The target is a nuclear transport factor 2 family protein from an unclassified Massilia.

Target sequence: MPNHVPAEIADAEARLHEAMLASDLTVLDELIDHGLIFTNHLGQVFGKHDDLDTHRSGLLRLARMDPSEMRVVVDGDCAIVSVRVAVAGQFGRSPFSADLRYSRVWRRAPDGAWRLVAAHASEIRAPAP

Starting nanobody, numbered sequentially along its chain: QVQLVETGGGLVQPGGSLKLSCAASGSISSFLSVGWYRQAPGKQRELVATMLVFGIILSEDSVKGRFTISRDNAKNTVYLQMNSLKPEDTAVYYCNAVGRDENFDDYWGQGTQVTVSS

Computed backbone of the complex, before any changes:
Amino acid sequence: MPNHVPAEIADAEARLHEAMLASDLTVLDELIDHGLIFTNHLGQVFGKHDDLDTHRSGLLRLARMDPSEMRVVVDGDCAIVSVRVAVAGQFGRSPFSADLRYSRVWRRAPDGAWRLVAAHASEIRAPAP
Amino acid sequence: QVQLVETGGGLVQPGGSLKLSCAASGSISSFLSVGWYRQAPGKQRELVATMLVFGIILSEDSVKGRFTISRDNAKNTVYLQMNSLKPEDTAVYYCNAVGRDENFDDYWGQGTQVTVSS
């Protein structure tokens, strides 16, 4: 099992998290492929404009995104990432936190840029009290 | 103009269950978020559970494991299944939707009373 995280993929993941923390629509627009397929833990499918609208609204304000347990498999112009992300922030006035596991697929475009083409999020739930 | 109509409130004994419904006059998939808030007497309105357009569910800690939000896009309806109800859950429950227009306007229902009492 390779534990190597290629620098390009580590950078793409870091740029994505930084853009989400800053709600930086310009960088998010650059990083997310127009054809993004995002699948949530309920089996619903969403696209790029859904992510941009969430950030544009000003209602989602992320304070912390702490990645861990990152694994990357690269095959040509495709990179598959599994990463655990501890998230904290606010939605409107309501604080929240979550422990999420993402599977992400990045594709290198002909111009050399990596773009996010697919993602699946799951929540890692704490044991019930 | 978007209209949200809540149903399903009522009086229930502690430990009981209720299922709230919020019927929207338009497509619920067109909203940034759709969810539930509640307001107990003398308290500020608080988030109970909301479903973002990405399907990420934000829930208040005291209801996690007891309350489940879901939706039926074909019926333009969002549900809140409330189990193991406690007297502290007594409140008016409001459906809320956030639009995707330039202003991200909020839409609110009129509310439905939930009373948990023996």

Every structure and every verdict on binding here comes from computational prediction rather than measurement.

The first variant pairs p.Ile57Ala in the binder's CDR2 with p.Asp106Glu in CDR3: a predicted improvement over its parent, the starting nanobody. Binder Ile57 rests against target His41 and Leu42, whereas the shorter alanine only grazes His41. Neither acid at position 106 keeps a lasting hold on the target. Elsewhere, binder Leu47 now reaches target Phe91, and binder Leu52 reaches target Leu60. This hydrophobic packing may outweigh the loss, although neither mutation can be credited alone. Both pass into the new parent.

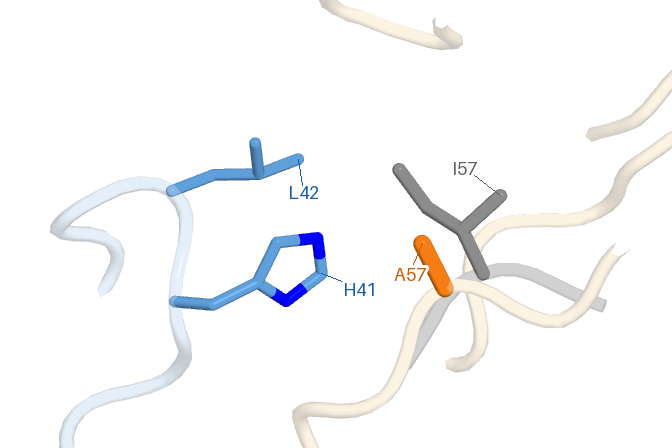
The p.Ile57Ala site beside target His41 and Leu42, with the old side chain in gray, the new one in orange and target residues in blue. In every panel, a dashed line is a polar contact in that particular model; the description keeps to bonds found in a majority of the models.

Set against that parent, a variant with p.Ser33Glu in CDR1 and p.Ile56Leu in CDR2 is predicted to bind far more weakly. In the parent, Ser33 lies against target Phe91 and Ile56 against target Leu100. The variant cannot be placed reliably, so its contacts are unknown. A charged carboxylate may be unwelcome beside a nonpolar ring, but the altered branching at position 56 could also matter. Both mutations are dropped.

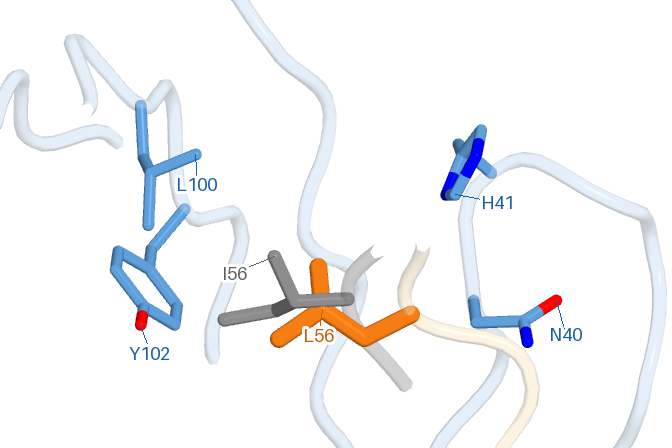
The p.Ile56Leu site, with the variant overlaid on the parent's pose, near target Asn40, His41, Leu100 and Tyr102.

With p.Ser30Asn in CDR1, p.Phe54Ser and p.Ala57Ile in CDR2, and p.Val98Ile in CDR3, affinity is expected to increase. Binder position 54 gives up target Phe38 and Asp51 and settles against target Thr54, a plausible partner for a small hydroxyl side chain. The restored Ile57 recovers target His41 and Leu42. Binder Ile98, a carbon larger than valine, keeps target Leu59 and adds Phe91, while position 30 still has no stable partner. Packing is lost between binder Leu47 and target Phe91, and between binder Arg100 and target Asp50. The contributions cannot be separated, and all four mutations are carried forward.

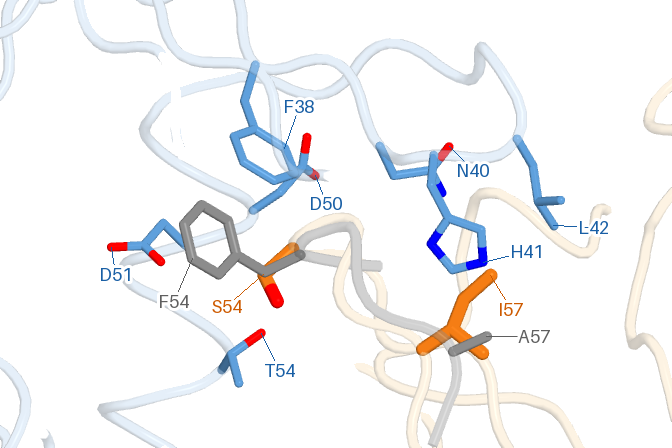
The p.Phe54Ser and p.Ala57Ile sites with target Phe38, Asn40, His41, Leu42, Asp50, Asp51 and Thr54.

Taken together, p.Leu32Tyr, p.Ser54Arg, p.Leu58Trp and p.Arg100Tyr, spread over all three CDRs, give a variant modelled to bind much less tightly than the parent. No dependable arrangement emerges, but the parent shows what is at stake. Its Leu32 and Ser54 sit on the target helix around Thr54, its Leu58 meets target Phe91 and Phe96, and its Arg100 forms salt bridges with target Asp50 and Asp53. Tyrosine cannot replace that positive charge, and the other three mutations add bulk that may not fit. The parent stays.

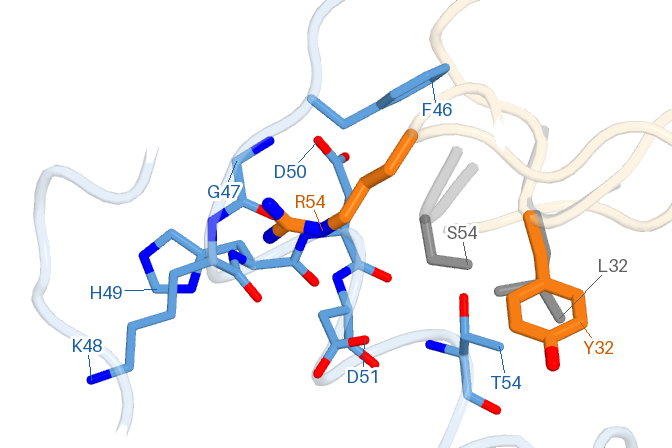
The p.Leu32Tyr and p.Ser54Arg sites, overlaid on the parent's pose, with target Phe46 through Asp51 and Thr54.

Next is p.Leu58Tyr alone, in CDR2: a large predicted impairment. The binder's leucine nestles against target Phe91 and Phe96, and with tyrosine there is no trustworthy pose. An aromatic ring might seem a natural partner for two phenylalanines, but this site probably favors leucine's size and branched shape. The mutation is discarded.

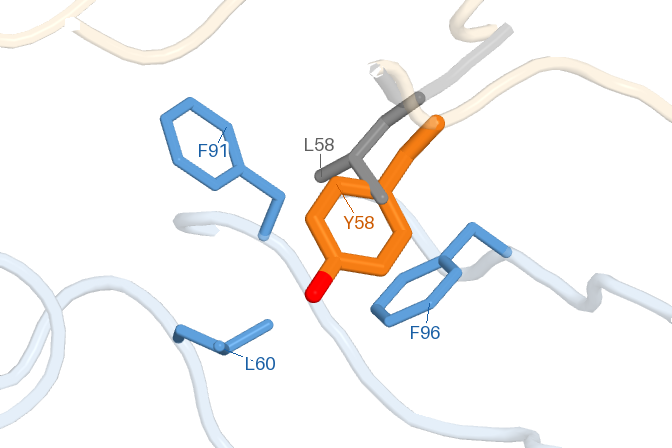
The p.Leu58Tyr site among target Leu60, Phe91 and Phe96.

Compared with the parent, the variant carrying p.Leu52Pro in CDR2 and p.Phe104Tyr in CDR3 has weaker computed binding. Binder Pro52 keeps target Phe91 but loses Leu60, and binder Tyr104 keeps target Ser57 but loses Arg56. The nanobody also shifts. Its Ile56 takes over target His41 from its Ile57, its Leu58 leaves target Phe91, and its framework Lys64 loses a salt bridge to target Glu123. Proline restricts the backbone and might cause such a spreading disturbance, though this pair alone cannot establish that. The parent is unchanged.

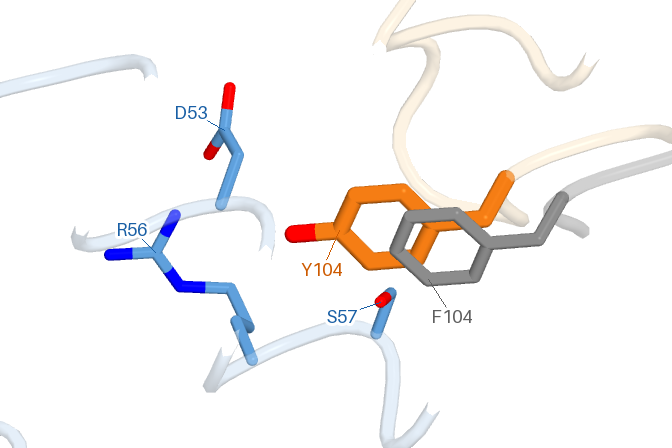
The p.Phe104Tyr site beside target Asp53, Arg56 and Ser57.

When the same positions receive p.Leu52Ile and p.Phe104Met, predicted affinity stays about where it is. Binder Ile52 holds target Phe91 and trades Leu60 for Thr54, while binder Met104 holds target Ser57 and trades Arg56 for Leu59. Binder Leu32 adds target Ser57 and Leu59, and binder Ser54 gains a backbone hydrogen bond to target Thr54. Both replacements remain hydrophobic, so each may be tolerated, or their effects may cancel. Neither is kept.

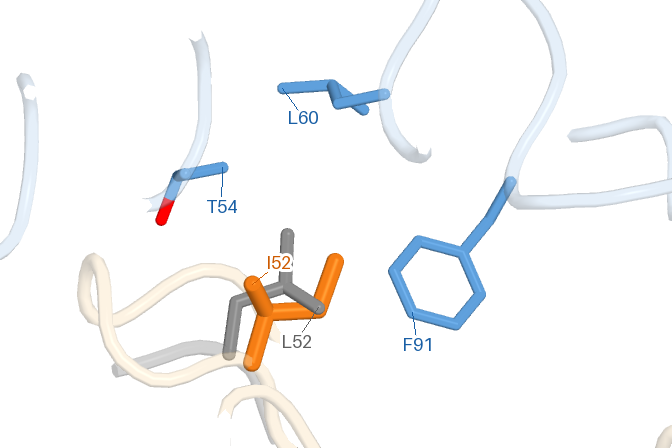
The p.Leu52Ile site with target Thr54, Leu60 and Phe91.

As a set, p.Gly55Ser and p.Leu58Phe in CDR2 with p.Ile98Lys and p.Arg100Leu in CDR3 are expected to make binding far less tight. The variant's position on the target is uncertain, leaving several possible causes. In the parent, Gly55 makes a backbone hydrogen bond to target Asn40, which a side chain could disturb. Phenylalanine enlarges binder position 58 beside target Phe91 and Phe96, lysine puts a charge where isoleucine touches target Leu59 and Phe91, and leucine cannot form salt bridges with target Asp50 and Asp53. The set is dropped.

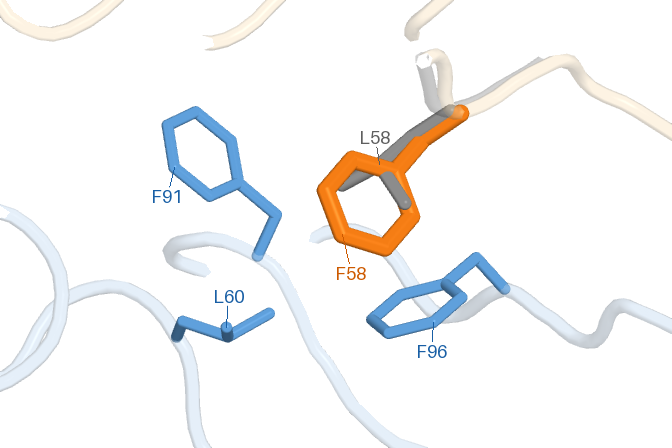
The p.Leu58Phe site, overlaid on the parent's pose, with target Leu60, Phe91 and Phe96.

Now p.Leu52Phe by itself, in CDR2: a severe impairment in predicted binding. The ring keeps leucine's partners, target Leu60 and Phe91, and adds Thr54, while binder Ile98 loses touch with target Phe91. Crowding is a reasonable guess, but these modest contact changes do not explain so large a fall. A side chain that touches more of the target need not fit better, and the parent keeps Leu52.

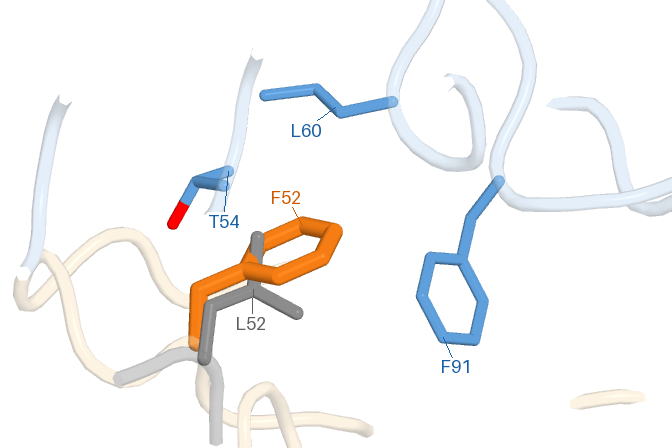
The p.Leu52Phe site with target Thr54, Leu60 and Phe91.

Against the parent, a variant with only p.Phe104Tyr in CDR3 is predicted to bind more tightly. Tyrosine again retains target Ser57 and gives up Arg56, while binder Leu32 gains target Ser57 and Leu59. The hydroxyl may suit this polar end of the helix, but the contacts leave the cause open, since the Met104 variant shows the same Leu32 gains without benefit. The result does implicate proline in the earlier setback with p.Leu52Pro and p.Phe104Tyr, showing how one mutation can mask another's value. Tyr104 joins the parent.

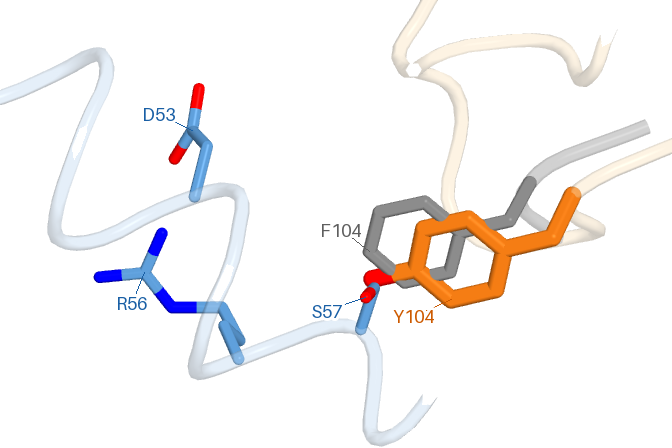
The p.Phe104Tyr site with target Asp53, Arg56 and Ser57.

With p.Met51Glu and p.Leu58Met, both in CDR2, affinity is expected to fall sharply. Binder position 51 swaps packing against target Gln44 for a hydrogen bond to it, and binder Met58 touches target Phe91 and Phe96 just as leucine does. The contacts alone do not account for the drop. Stripping water from glutamate may cost more than the bond returns, or flexible methionine may fit less snugly than leucine. Neither is retained.

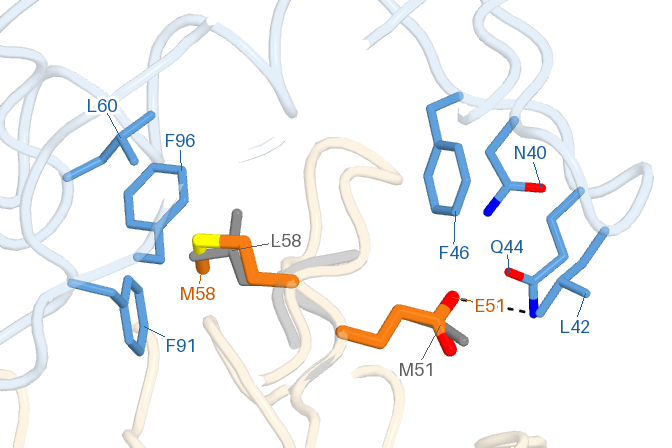
The p.Met51Glu and p.Leu58Met sites with target Asn40, Leu42, Gln44, Phe46, Leu60, Phe91 and Phe96.

Taken as a whole, the variant with p.Thr50Val, p.Ser54Leu and p.Leu58Thr in CDR2 and p.Tyr104Arg in CDR3 is modelled to bind far less tightly. It finds no convincing placement. In the parent, Thr50 leans on target Phe91, Ser54 now hydrogen bonds to target Thr54, and Tyr104 lies on target Ser57. Leucine at 54 removes a hydroxyl, threonine at 58 offers the target's phenylalanines less hydrophobic surface, and arginine at 104 brings a like charge near target Arg56. Any of the four mutations could contribute, and the parent stands.

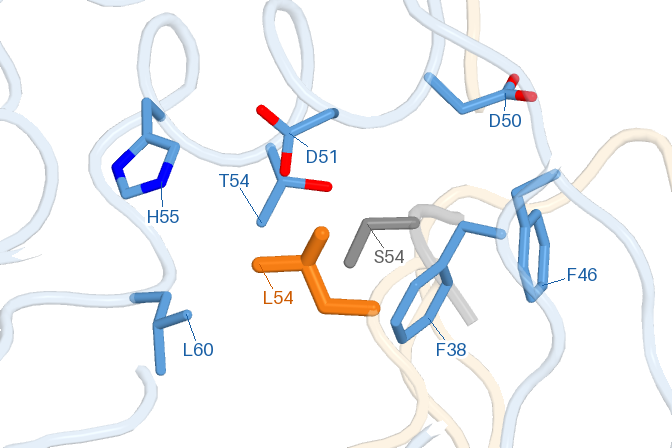
The p.Ser54Leu site with target Phe38, Phe46, Asp50, Asp51, Thr54, His55 and Leu60.

Then come p.Leu52Ala, p.Ser54Gly and p.Ile57Ser in CDR2 with p.Arg100Trp in CDR3: a major predicted impairment. The new contacts cannot be read with confidence. The CDR2 mutations trim side chains that meet target Leu60 and Phe91, Thr54, and His41 and Leu42, respectively, while tryptophan removes the charge facing target Asp50 and Asp53. Losing packing and charge pairing together probably leaves too little to anchor the binder. None is carried forward.

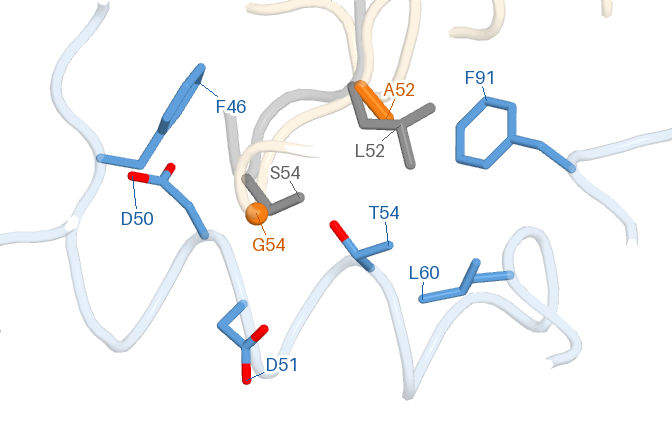
The p.Leu52Ala and p.Ser54Gly sites with target Phe46, Asp50, Asp51, Thr54, Leu60 and Phe91.

Relative to the parent, the CDR1 variant p.Leu32Ile has tighter computed binding. Binder position 32 keeps target Asp53 and Ser57 and exchanges Leu59 for Thr54, while binder Ser54 gains a backbone hydrogen bond to that same threonine. Isoleucine matches leucine in size but branches closer to the backbone, which may seat it better along the target helix. This variant becomes the parent.

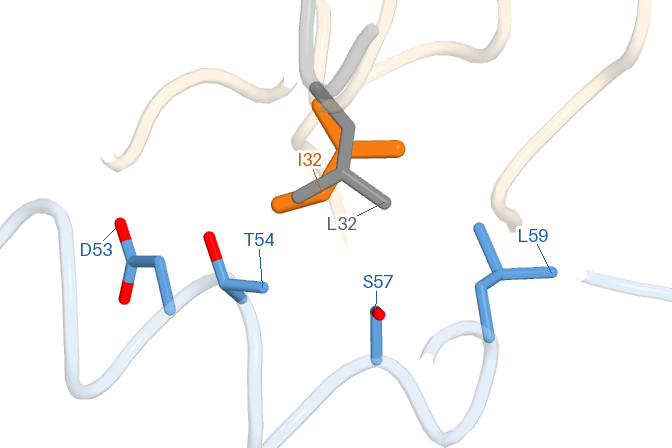
The p.Leu32Ile site with target Asp53, Thr54, Ser57 and Leu59.

With p.Gly55Arg in CDR2, affinity is predicted to decrease. Arginine forms a salt bridge with target Asp51 and lies against target Leu60, and binder Leu52, Val53 and Ser54 pick up target Leu59, Phe46 and Phe38, respectively. However, glycine's backbone hydrogen bond to target Asn40 disappears, as do binder Ser54's hydrogen bonds to target Thr54 and binder Met51's contact with target Gln44. The original hydrogen bonding appears to be worth more than the added contacts, and Gly55 stays.

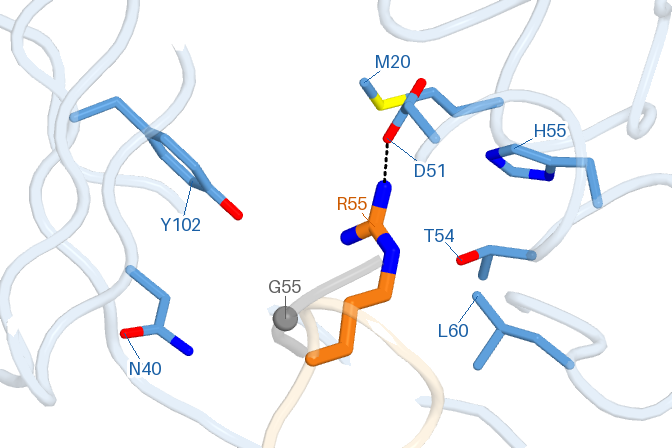
The p.Gly55Arg site with target Met20, Asn40, Asp51, Thr54, His55, Leu60 and Tyr102.

The best design overall carries p.Ser30Asn, p.Leu32Ile, p.Phe54Ser, p.Val98Ile, p.Phe104Tyr and p.Asp106Glu, with Ile57 back as it began. It is predicted to bind far better than the starting nanobody, and its interface is modelled with confidence.

Final sequence: QVQLVETGGGLVQPGGSLKLSCAASGSISNFISVGWYRQAPGKQRELVATMLVSGIILSEDSVKGRFTISRDNAKNTVYLQMNSLKPEDTAVYYCNAIGRDENYDEYWGQGTQVTVSS

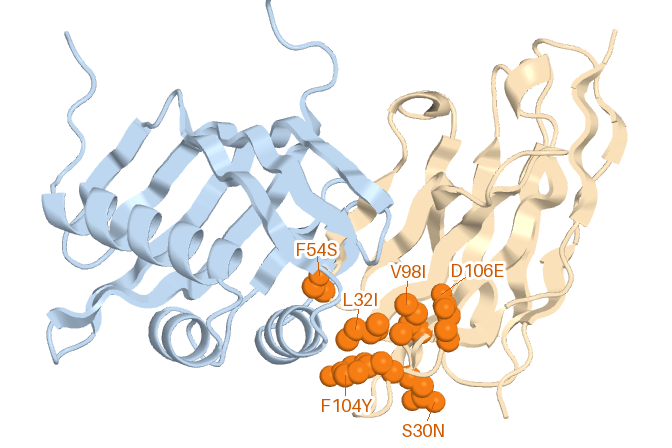
The whole final complex, with the target in pale blue, the binder in pale orange and side chains that differ from the start as orange spheres.

The predictions favor a binder that covers the target's hydrophobic patch of Leu59, Leu60, Phe91 and Phe96 with medium-sized aliphatic side chains. Binder Leu52, Leu58 and Ile98 do this, with its small Ser33 and Thr50 also against target Phe91 and its Ile57 on target His41 and Leu42. Along the target's polar helix, they favor branched Ile32, a small hydrogen-bonding Ser54, Tyr104 beside target Ser57, and a positive Arg100 facing target Asp50 and Asp53. Binder Gly55 bonds through its backbone to target Asn40, and binder Lys64 pairs with target Glu123. Of the retained mutations, only p.Leu32Ile and p.Phe104Tyr show a predicted benefit on their own, and binder Asn30 and Glu106 have no evident interface role.

The clearest things to avoid in the binder are phenylalanine or proline at 52, tyrosine at 58 and arginine at 55. Every variant that replaces its Leu58 or Arg100, or puts a charge against target Phe91, also fares far worse, although most of that evidence comes from combined mutations. Overall, the predictions favor small refinements of shape that preserve hydrogen bonds and salt bridges over larger side chains that merely reach more of the target.